# Mutations at the interface of a minibinder and a Marinomonas PAS fold protein

The target is a PAS fold-containing protein from Marinomonas, and the sequence shown may be a single domain of it. Its site combines a helix rich in leucine and methionine with a largely nonpolar sheet surface, bordered by loops and charged side chains.

Target sequence: MSNKAEGMADLHWMFDMLHHIDVGLVVLDSKYRVQLWNNFMENHSGISSSIAKQQSLLTLYPELDTGWLHQKLDNVFGLKTPIFISWEQRPYLFPFKSYRPITGIADKMYQNVAIRPISSPDGSIKNICLVVYDVTDIATNKMALSSANQKLRRLSQALSK

The binder has 78 residues and meets the site with two helices.

Starting binder: GEESEDEKELRKGYKILLSLAQLYHRIAQGIVDDVEEVIAGYPLSEDDVSNLKFMRNIIKRLVKLFEKLIKMAKEKLS

Predicted complex (target, then binder):
């Protein structure tokens, strides 16, 4: 085997490990233009990184162009403080689908989203990062447990009569 | 001493990999630090603590992955 073929295989394997992380990564500049859009985002959005990098996040997802999100993003830039959005507060930021393994039905992906500043070497904040966690299994399990607990409470009340 | 064109191409690839892995590592470590600060510093509900600990535990595994990739890329560039 040629030395180039072995070296390229090693390099591709290492990029492959980097790309198989199970979270979405989006880096934005101060005008919300996409600077990084990882494999998770490509796979779930259907938008390639090369196309996403040409656009503002709010152009890609006009439904996110709300005063609420603008204020959150501006606060991370201006106050340099991270923000965490749980699936219970807001079921998702991005309208992705997740397949339910038992039923095989595609339905909404529940997401936890972290938004944090990225410091430049000079200490300034020129970018922020959105990190998207697929929490669908946790969310659906918790909702199923809550439903079962409500049923047990109703049965317990009926029996105590 | 002198690198072939093939070796220069591979070196470029490992430099790009290193740069990306270092960026991902900074993001991931920052999230771990942010989550630990919030858990320690604020009166949170049990659900909020559980969500944050879940996120932290996932990201801690990614920090270790990125540290491994950084080490491997540096070894290839040495």
């Amino acid at each position: 085997m040629s030395n180039k073929a072995e070296g390229m295989a090693d390099l591709h394997w290492m990029f492959d490990m980097l790309h198989h992380i199970d979270v979405g990564l989006v880096v934005l500049d101060s005008k919300y233009r996409v600077q990084l859009w990882n494999n998770f985002m490509e796979n779930h959005s259907g938008i390639s990184s090369s196309i996403a990098k040409q656009q503002s996040l709010l152009t890609l997802y006009p439904e996110l162009d709300t005063g609420w999100l603008h204020q959150k993003l501006d606060n991370v830039f201006g106050l340099k403080t991270p923000i965490f959005i749980s699936w219970e507060q807001r079921p998702y930021l991005f309208p992705f689908k997740s397949y339910r393994p038992i039923t095989g039905i595609a339905d909404k992906m529940y997401q936890n989203v972290a938004i944090r500043p990225i410091s430049s070497p000079d200490g300034s904040i020129k970018n922020i990062c959105l990190v998207v966690y697929d929490v669908t299994d946790i969310a659906t399990n918790k909702m199923a447990l809550s439903s079962a607990n409500q049923k047990l409470r109703r049965l317990s009340q009926a029996l105590s009569k | 001493g002198e690198e072939s064109e093939d070796e220069k191409e591979l070196r470029k690839g490992y430099k790009i990999l290193l740069s990306l892995a270092q960026l991902y590592h900074r993001i991931a470590q920052g999230i771990v630090d942010d989550v630990e600060e919030v858990i320690a510093g604020y009166p949170l509900s049990e659900d909020d603590v559980s969500n944050l600990k879940f996120m932290r535990n996932i990201i801690k595994r990614l920090v270790k992955l990125f540290e491994k990739l950084i080490k491997m890329a540096k070894e290839k560039l040495s």

Every statement about binding rests on a predicted interface, so structures and outcomes alike are computed, not measured. Each variant mutates the binder and is compared with the parent sequence, the best design up to that point.

## Tyr24Phe

Tyr24 in helix 1 lies against target Leu18, Ile21, Leu25 and Leu36. What happens when phenylalanine replaces it?

Prediction: The variant ranks lower, and the binder cannot be placed reliably. Only the hydroxyl is removed, which suggests that it matters, although these nonpolar contacts do not explain why.

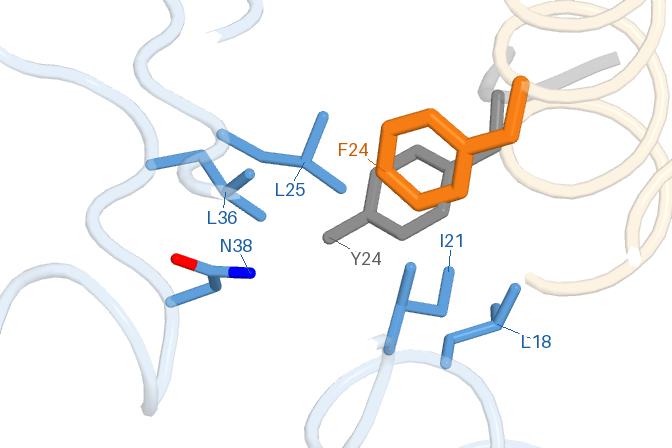
Tyr24Phe, with the old side chain in gray, the new one in orange, and target Leu18, Ile21, Leu25 and Leu36 in blue. Only one of the repeated predictions is pictured each time, with dashes for its possible hydrogen bonds; a bond that most other predictions lack is treated as absent in the text.

## Leu20Lys and Asp47Glu

Leu20 in helix 1 touches target Leu18, while Asp47 in helix 2 forms a salt bridge with target Lys142, close to Glu88. How do lysine at 20 and glutamate at 47 fare?

Prediction: The pair is expected to hurt, and the binding geometry becomes uncertain. A charge beside Leu18 may be costly, or the longer acid may fit poorly.

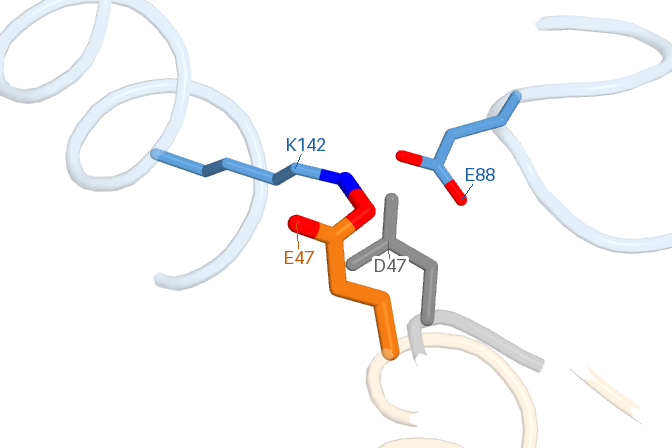
Asp47Glu with target Glu88 and Lys142.

## Tyr14His, Gly30Glu and Leu62Phe

In helix 1, Tyr14 hydrogen-bonds to the target's Gly7 backbone and contacts its Leu11 and Met14, while Gly30 grazes target Arg116. Leu62 in helix 2 meets target Ile21 and Val23. What if they become histidine, glutamate and phenylalanine, respectively?

Prediction: This variant is predicted to bind more weakly and has no dependable placement. Histidine may fall short of the backbone, or phenylalanine may crowd the loop, but no mutation can be singled out.

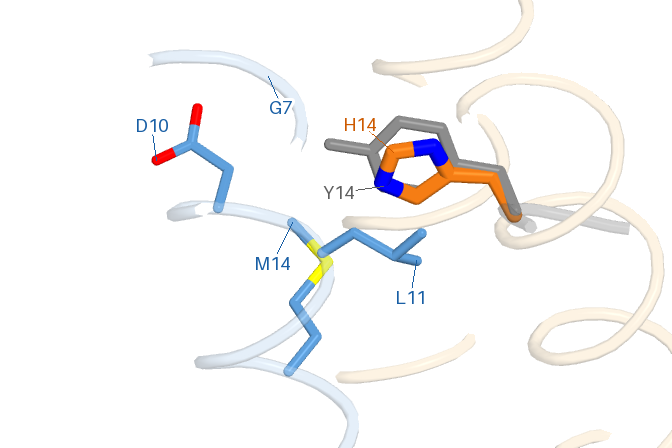
Tyr14His laid onto the parent's pose, with target Gly7, Asp10, Leu11 and Met14.

## Leu10Arg, Asn51Asp and Phe54Val

Leu10 in helix 1 rests on target Gly7 and Met8. In helix 2, Asn51 hydrogen-bonds to target Glu88, and Phe54 covers target Val135 and Ile138. What follows from arginine at 10, aspartate at 51 and valine at 54?

Prediction: The combination is computed to be unfavorable, leaving the new contacts unresolved. Plausibly, aspartate repels Glu88, valine covers too little surface, or arginine suits its nonpolar neighbors poorly.

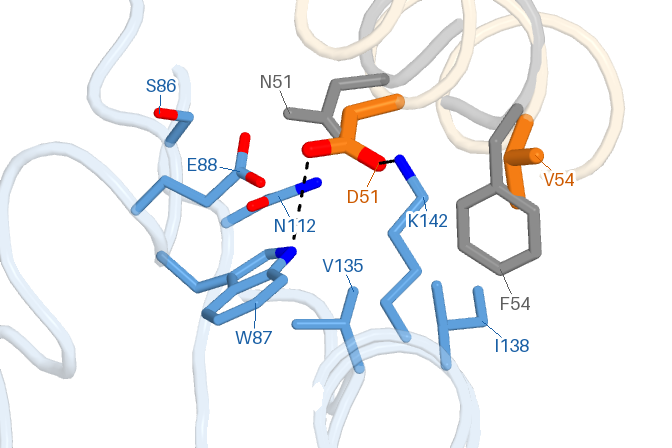
Asn51Asp and Phe54Val with target Glu88, Asn112, Val135 and Ile138.

## Ile31Val

Ile31 in helix 1 presses against Arg116 and Val131 on the target's sheet. Does valine, one carbon smaller, make a difference?

Prediction: The variant ranks far higher and becomes the parent sequence. Val31 only brushes target Arg116, Val131 and Tyr133. Since its own packing is lighter, the likely benefit is room for the rest of the binder to settle against the sheet.

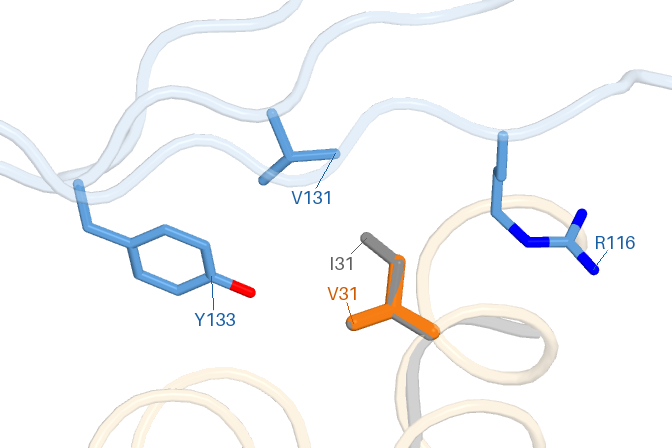
Ile31Val with target Arg116, Val131 and Tyr133.

## Phe54Tyr and Ile58Thr

A turn apart in helix 2, Phe54 contacts target Val135 and Ile138, and Ile58 contacts target Tyr133. How does the site receive tyrosine at 54 and threonine at 58, each bearing a hydroxyl?

Prediction: The pair is expected to enhance affinity, and both mutations are carried forward. Each position keeps its partners, and the backbone of binder Met55 gains a hydrogen bond to target Tyr133. The smaller threonine may let that ring approach, though neither mutation is tested alone.

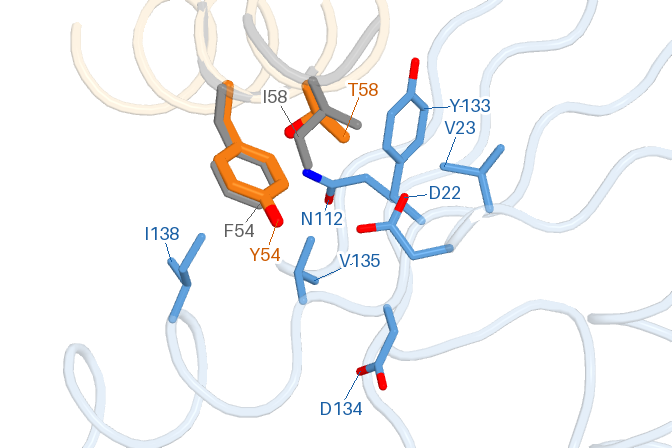
Phe54Tyr and Ile58Thr with target Tyr133, Val135 and Ile138.

## Asn51Tyr and Tyr54Met

Binder Asn51 now touches target Ser86 and hydrogen-bonds to Trp87, Glu88 and Asn112. Binder Tyr54 lies on target Val135 and Ile138. What comes of tyrosine at 51 with methionine at 54?

Prediction: The variant is predicted to bind much more weakly, with no trustworthy arrangement of the complex. A bulky ring probably cannot reproduce the compact amide's hydrogen bonds, and losing the ring at 54 may add to the cost.

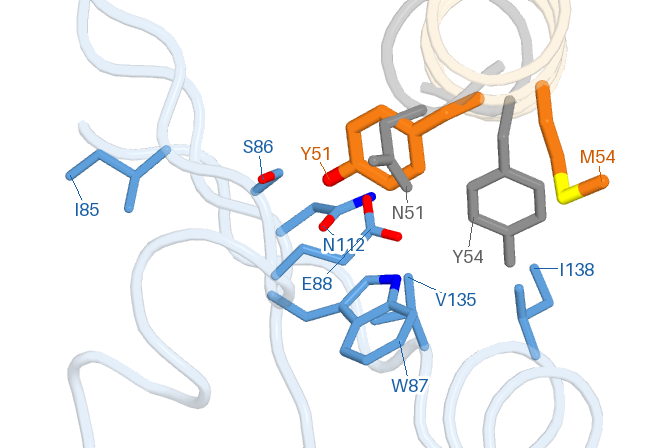
Asn51Tyr and Tyr54Met laid onto the parent's pose, with target Trp87, Glu88, Asn112, Val135 and Ile138.

## Asp34Ile

Asp34 in helix 1 sits against target Pro82 and Phe84 and forms a salt bridge with Arg116. What does nonpolar isoleucine do here?

Prediction: It is expected to reduce affinity sharply, and the binder's position becomes unclear. Isoleucine cannot pair with Arg116, so the salt bridge appears more valuable than added nonpolar surface.

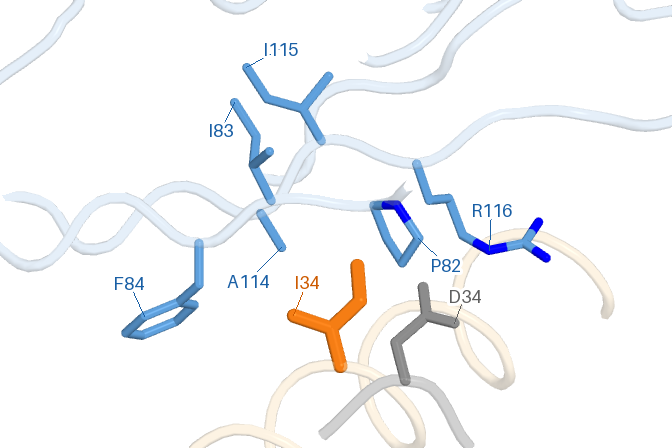
Asp34Ile with target Pro82, Phe84 and Arg116.

## Leu10His, Asp34Pro and Asp47Leu

Binder Leu10 contacts target Gly7 and Met8, while binder Asp34 and Asp47 pair with target Arg116 and Lys142, respectively. Where does a variant with histidine at 10, proline at 34 and leucine at 47 rank?

Prediction: It ranks far lower, and its contacts cannot be assigned. Both acids are gone, and proline may distort helix 1; either could contribute, as could the more polar residue at 10.

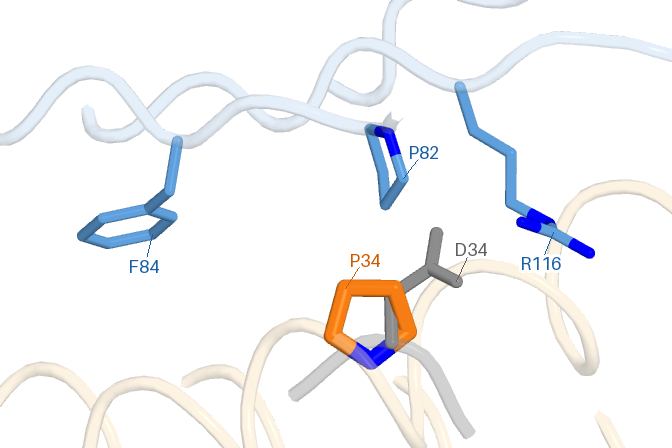
Asp34Pro with target Pro82, Phe84 and Arg116.

## Leu23Gln and Asp34Leu

In helix 1, Leu23 just reaches target Leu36, and Asp34 pairs with target Arg116 beside Pro82 and Phe84. What is the effect of glutamine at 23 and leucine at 34?

Prediction: The pair is computed to be strongly unfavorable, without a well-defined binding mode. As with Asp34Ile, the missing charge is a likely cause, although glutamine may share responsibility.

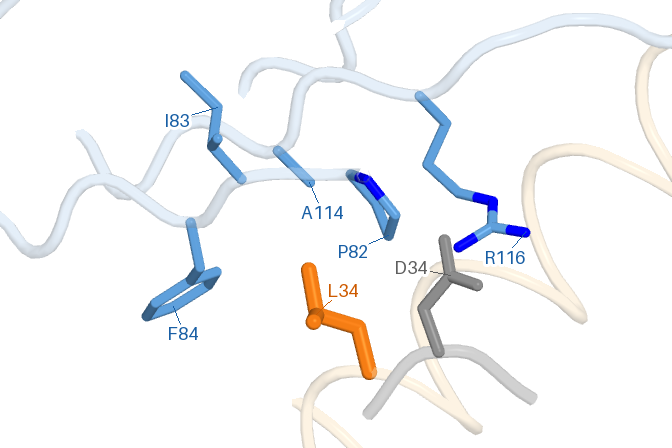
Asp34Leu with target Pro82, Phe84 and Arg116.

## Lys76Arg

Near the end of helix 2, Lys76 forms a salt bridge with target Asp10 and touches Met14. How does arginine compare?

Prediction: It ranks about the same, so the parent sequence keeps lysine. Arg76 retains the bridge, while binder Tyr14 gains a hydrogen bond to target Asp10 and binder Leu17 loses contact with target Leu11. Either positive side chain seems adequate.

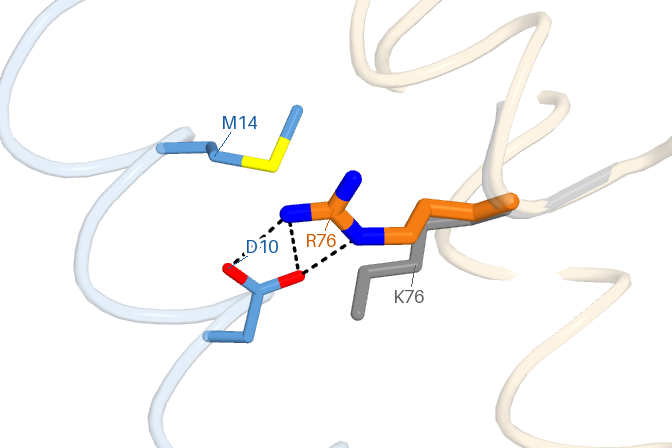
Lys76Arg with target Asp10 and Met14.

## Tyr24Met

The ring of binder Tyr24 spans target Leu18, Ile21, Leu25 and Leu36. What changes with flexible methionine in its place?

Prediction: The mutation is expected to hurt considerably. Met24 reaches target Leu18 and Leu25 but loses Ile21 and Leu36, and binder Asp34 loses contact with target Phe84. Taken with Tyr24Phe, this suggests that the patch prefers both the ring and its hydroxyl.

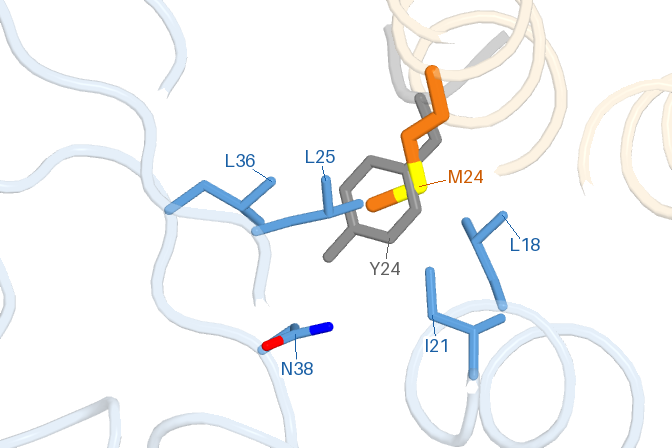
Tyr24Met with target Leu18, Ile21, Leu25 and Leu36.

## Ile16Tyr and Gly30Trp

In helix 1, Ile16 leans on target Phe15, and Gly30 lies just within reach of target Arg116. What results from tyrosine at 16 and tryptophan at 30?

Prediction: Much weaker binding is predicted, and the binder adopts a different pose. Trp30 contacts target Arg116, Ile118 and Cys129, while Tyr16 has no consistent partner. Tryptophan may wedge the helix out of position, but its effect is not isolated.

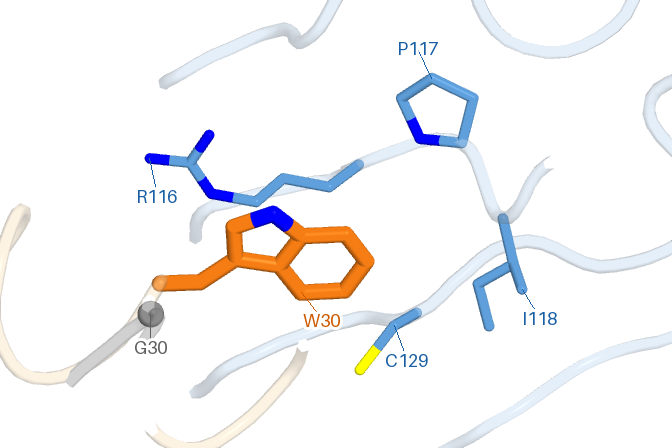
Gly30Trp with target Arg116, Ile118 and Cys129, the old binder laid onto the new pose.

## Ile16Glu, Glu37Arg and Ile59Ser

In helix 1, Ile16 touches target Phe15, and Glu37 has no lasting target contact. Ile59 in helix 2 now only skims target Val23, Val131 and Tyr133. How do glutamate at 16, arginine at 37 and serine at 59 perform?

Prediction: Together they are expected to help, and all three enter the parent sequence. Ser59 hydrogen-bonds to target Tyr133, Glu16 hardly reaches Phe15, and Arg37 still has no regular partner. Binder Met55 loses its backbone bond to Tyr133 and its contact with target Ala114, while binder Asn51 and Tyr54 gain packing against target Asn112 and Tyr133, respectively. A small polar partner for Tyr133 may explain the gain, though the charge changes could also contribute.

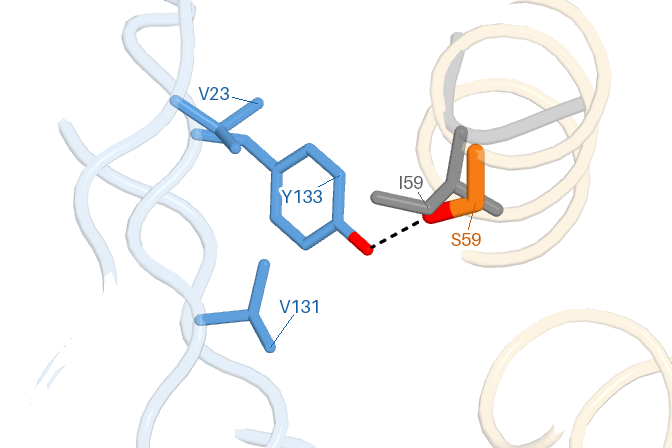
Ile59Ser with target Val23, Val131 and Tyr133.

## Asn51Tyr and Leu52Thr

In helix 2, Asn51 hydrogen-bonds to target Trp87, Glu88 and Asn112, and Leu52 rests against target Phe84. What if tyrosine takes position 51 and threonine 52?

Prediction: The variant ranks far lower. Tyr51 lies against target Phe84, Ser86 and Asn112 without those hydrogen bonds, and Thr52 makes no sustained contact. Both variants containing Asn51Tyr fare poorly, which points to the amide's importance, although each carries a second mutation.

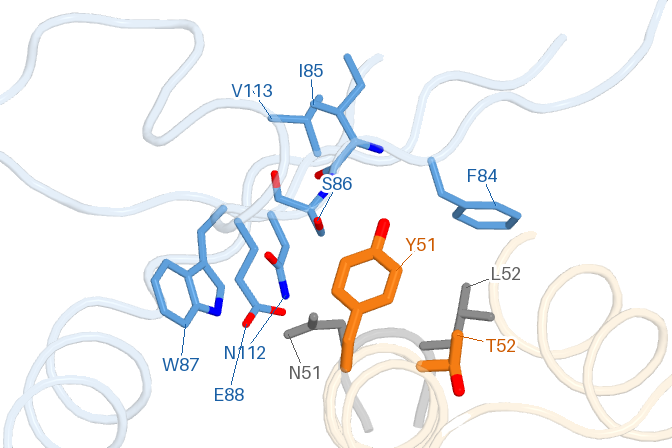
Asn51Tyr and Leu52Thr with target Phe84, Ser86, Trp87, Glu88 and Asn112.

## Glu9Phe, Ile27Thr and Met55Leu

In helix 1, Glu9 pairs with target Lys4, and Ile27 contacts target Ile118 and Cys129. Met55 in helix 2 sits among target Phe84, Asn112 and Tyr133. What do phenylalanine at 9, threonine at 27 and leucine at 55 bring?

Prediction: They are expected to reduce affinity greatly. Phe9 trades the salt bridge for contact with target Met8, Thr27 loses Ile118, and binder Leu17 loses target Leu11. Leu55 keeps the same partners, so the cost may lie in helix 1, though its branched shape could also matter.

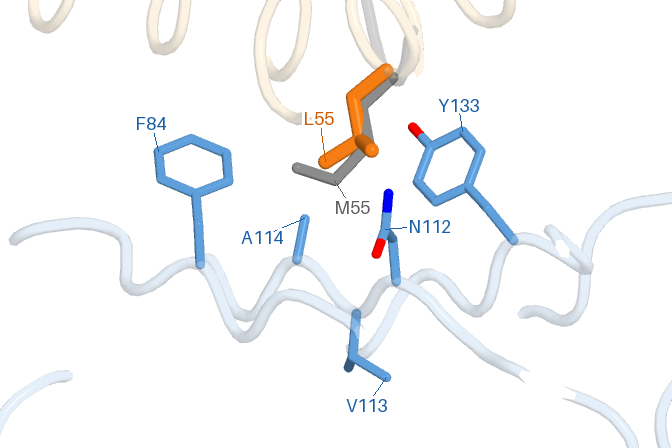
Met55Leu with target Phe84, Asn112 and Tyr133.

## Glu16Val

Binder Glu16 makes only glancing contact with target Phe15. Does nonpolar valine alter the ranking?

Prediction: The mutation is computed to be roughly neutral, and glutamate stays. Val16 does settle against Phe15, which suggests that this contact adds little and that a negative charge here is not essential.

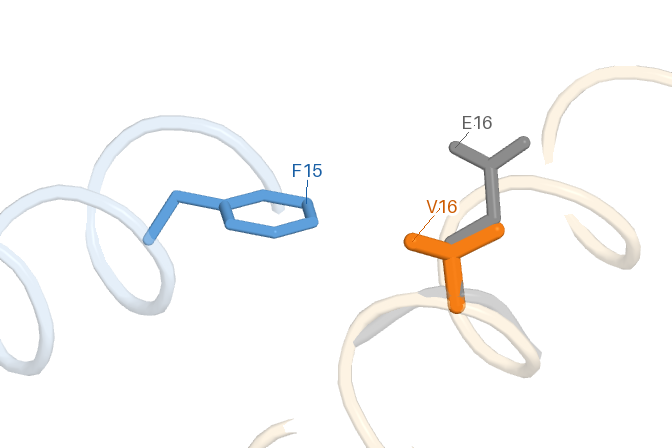
Glu16Val with target Phe15.

## Tyr14Phe, Leu17Phe and Met72Val

Binder Tyr14 hydrogen-bonds to the target's Gly7 backbone and touches Leu11 and Met14. Nearby, binder Leu17 contacts target Leu11, Met14, Phe15 and Leu18, while Met72 in helix 2 meets target Met14. How do phenylalanines at 14 and 17 fare with valine at 72?

Prediction: Affinity is expected to stay about level, and the parent sequence is retained. Phe14 loses the hydrogen bond and Phe17 loses Leu11, but the other packing remains. This target helix seems to accept varied nonpolar shapes, although opposing effects could cancel.

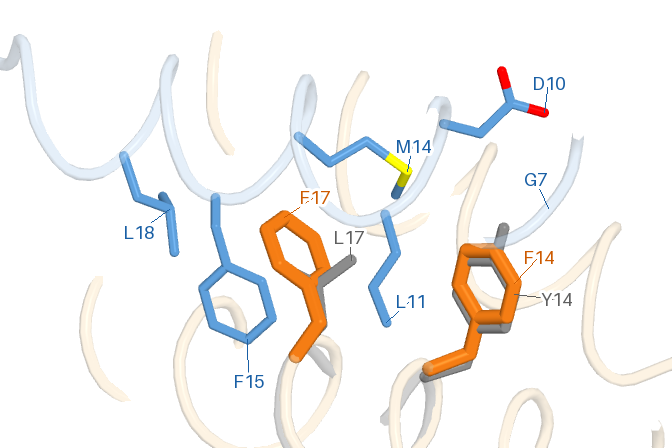
Leu17Phe and Tyr14Phe with target Gly7, Leu11, Met14, Phe15 and Leu18.

## What this target wants from a binder

The best design carries Ile16Glu, Ile31Val, Glu37Arg, Phe54Tyr, Ile58Thr and Ile59Ser. It ranks far higher than the start, and its interface is predicted with confidence.

Final binder: GEESEDEKELRKGYKELLSLAQLYHRIAQGVVDDVERVIAGYPLSEDDVSNLKYMRNTSKRLVKLFEKLIKMAKEKLS

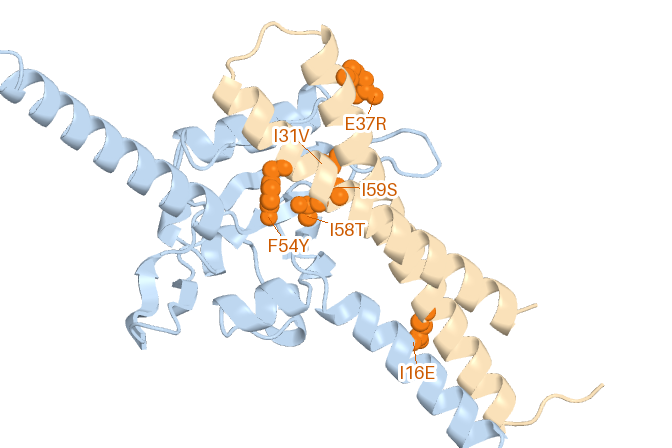
The final complex, with the target in pale blue, the binder in pale orange and side chains that differ from the start as orange spheres.

The predictions favor nonpolar coverage of the target's helix and adjoining loop, supplied by binder Leu10, Tyr14, Leu17, Leu20, Leu62, Phe66 and Leu69. At 24, tyrosine is preferred to phenylalanine or methionine. Binder Ile27, Leu52 and Met55 cover the sheet, where valine is strongly favored over isoleucine at 31. Around target Tyr133, the favored combination is Tyr54 with the small polar Thr58 and Ser59, though their individual shares are unknown.

The predictions also favor specific polar partners: an acid at 34 for target Arg116 and, with less direct support, asparagine at 51 for target Trp87, Glu88 and Asn112. Position 16 accepts glutamate or valine, and 76 accepts lysine or arginine. Nonpolar residues at 34 are disfavored, as are, on the evidence of combined mutations only, bulky rings at 30 or 51 and polar replacements at 20, 27 or 52.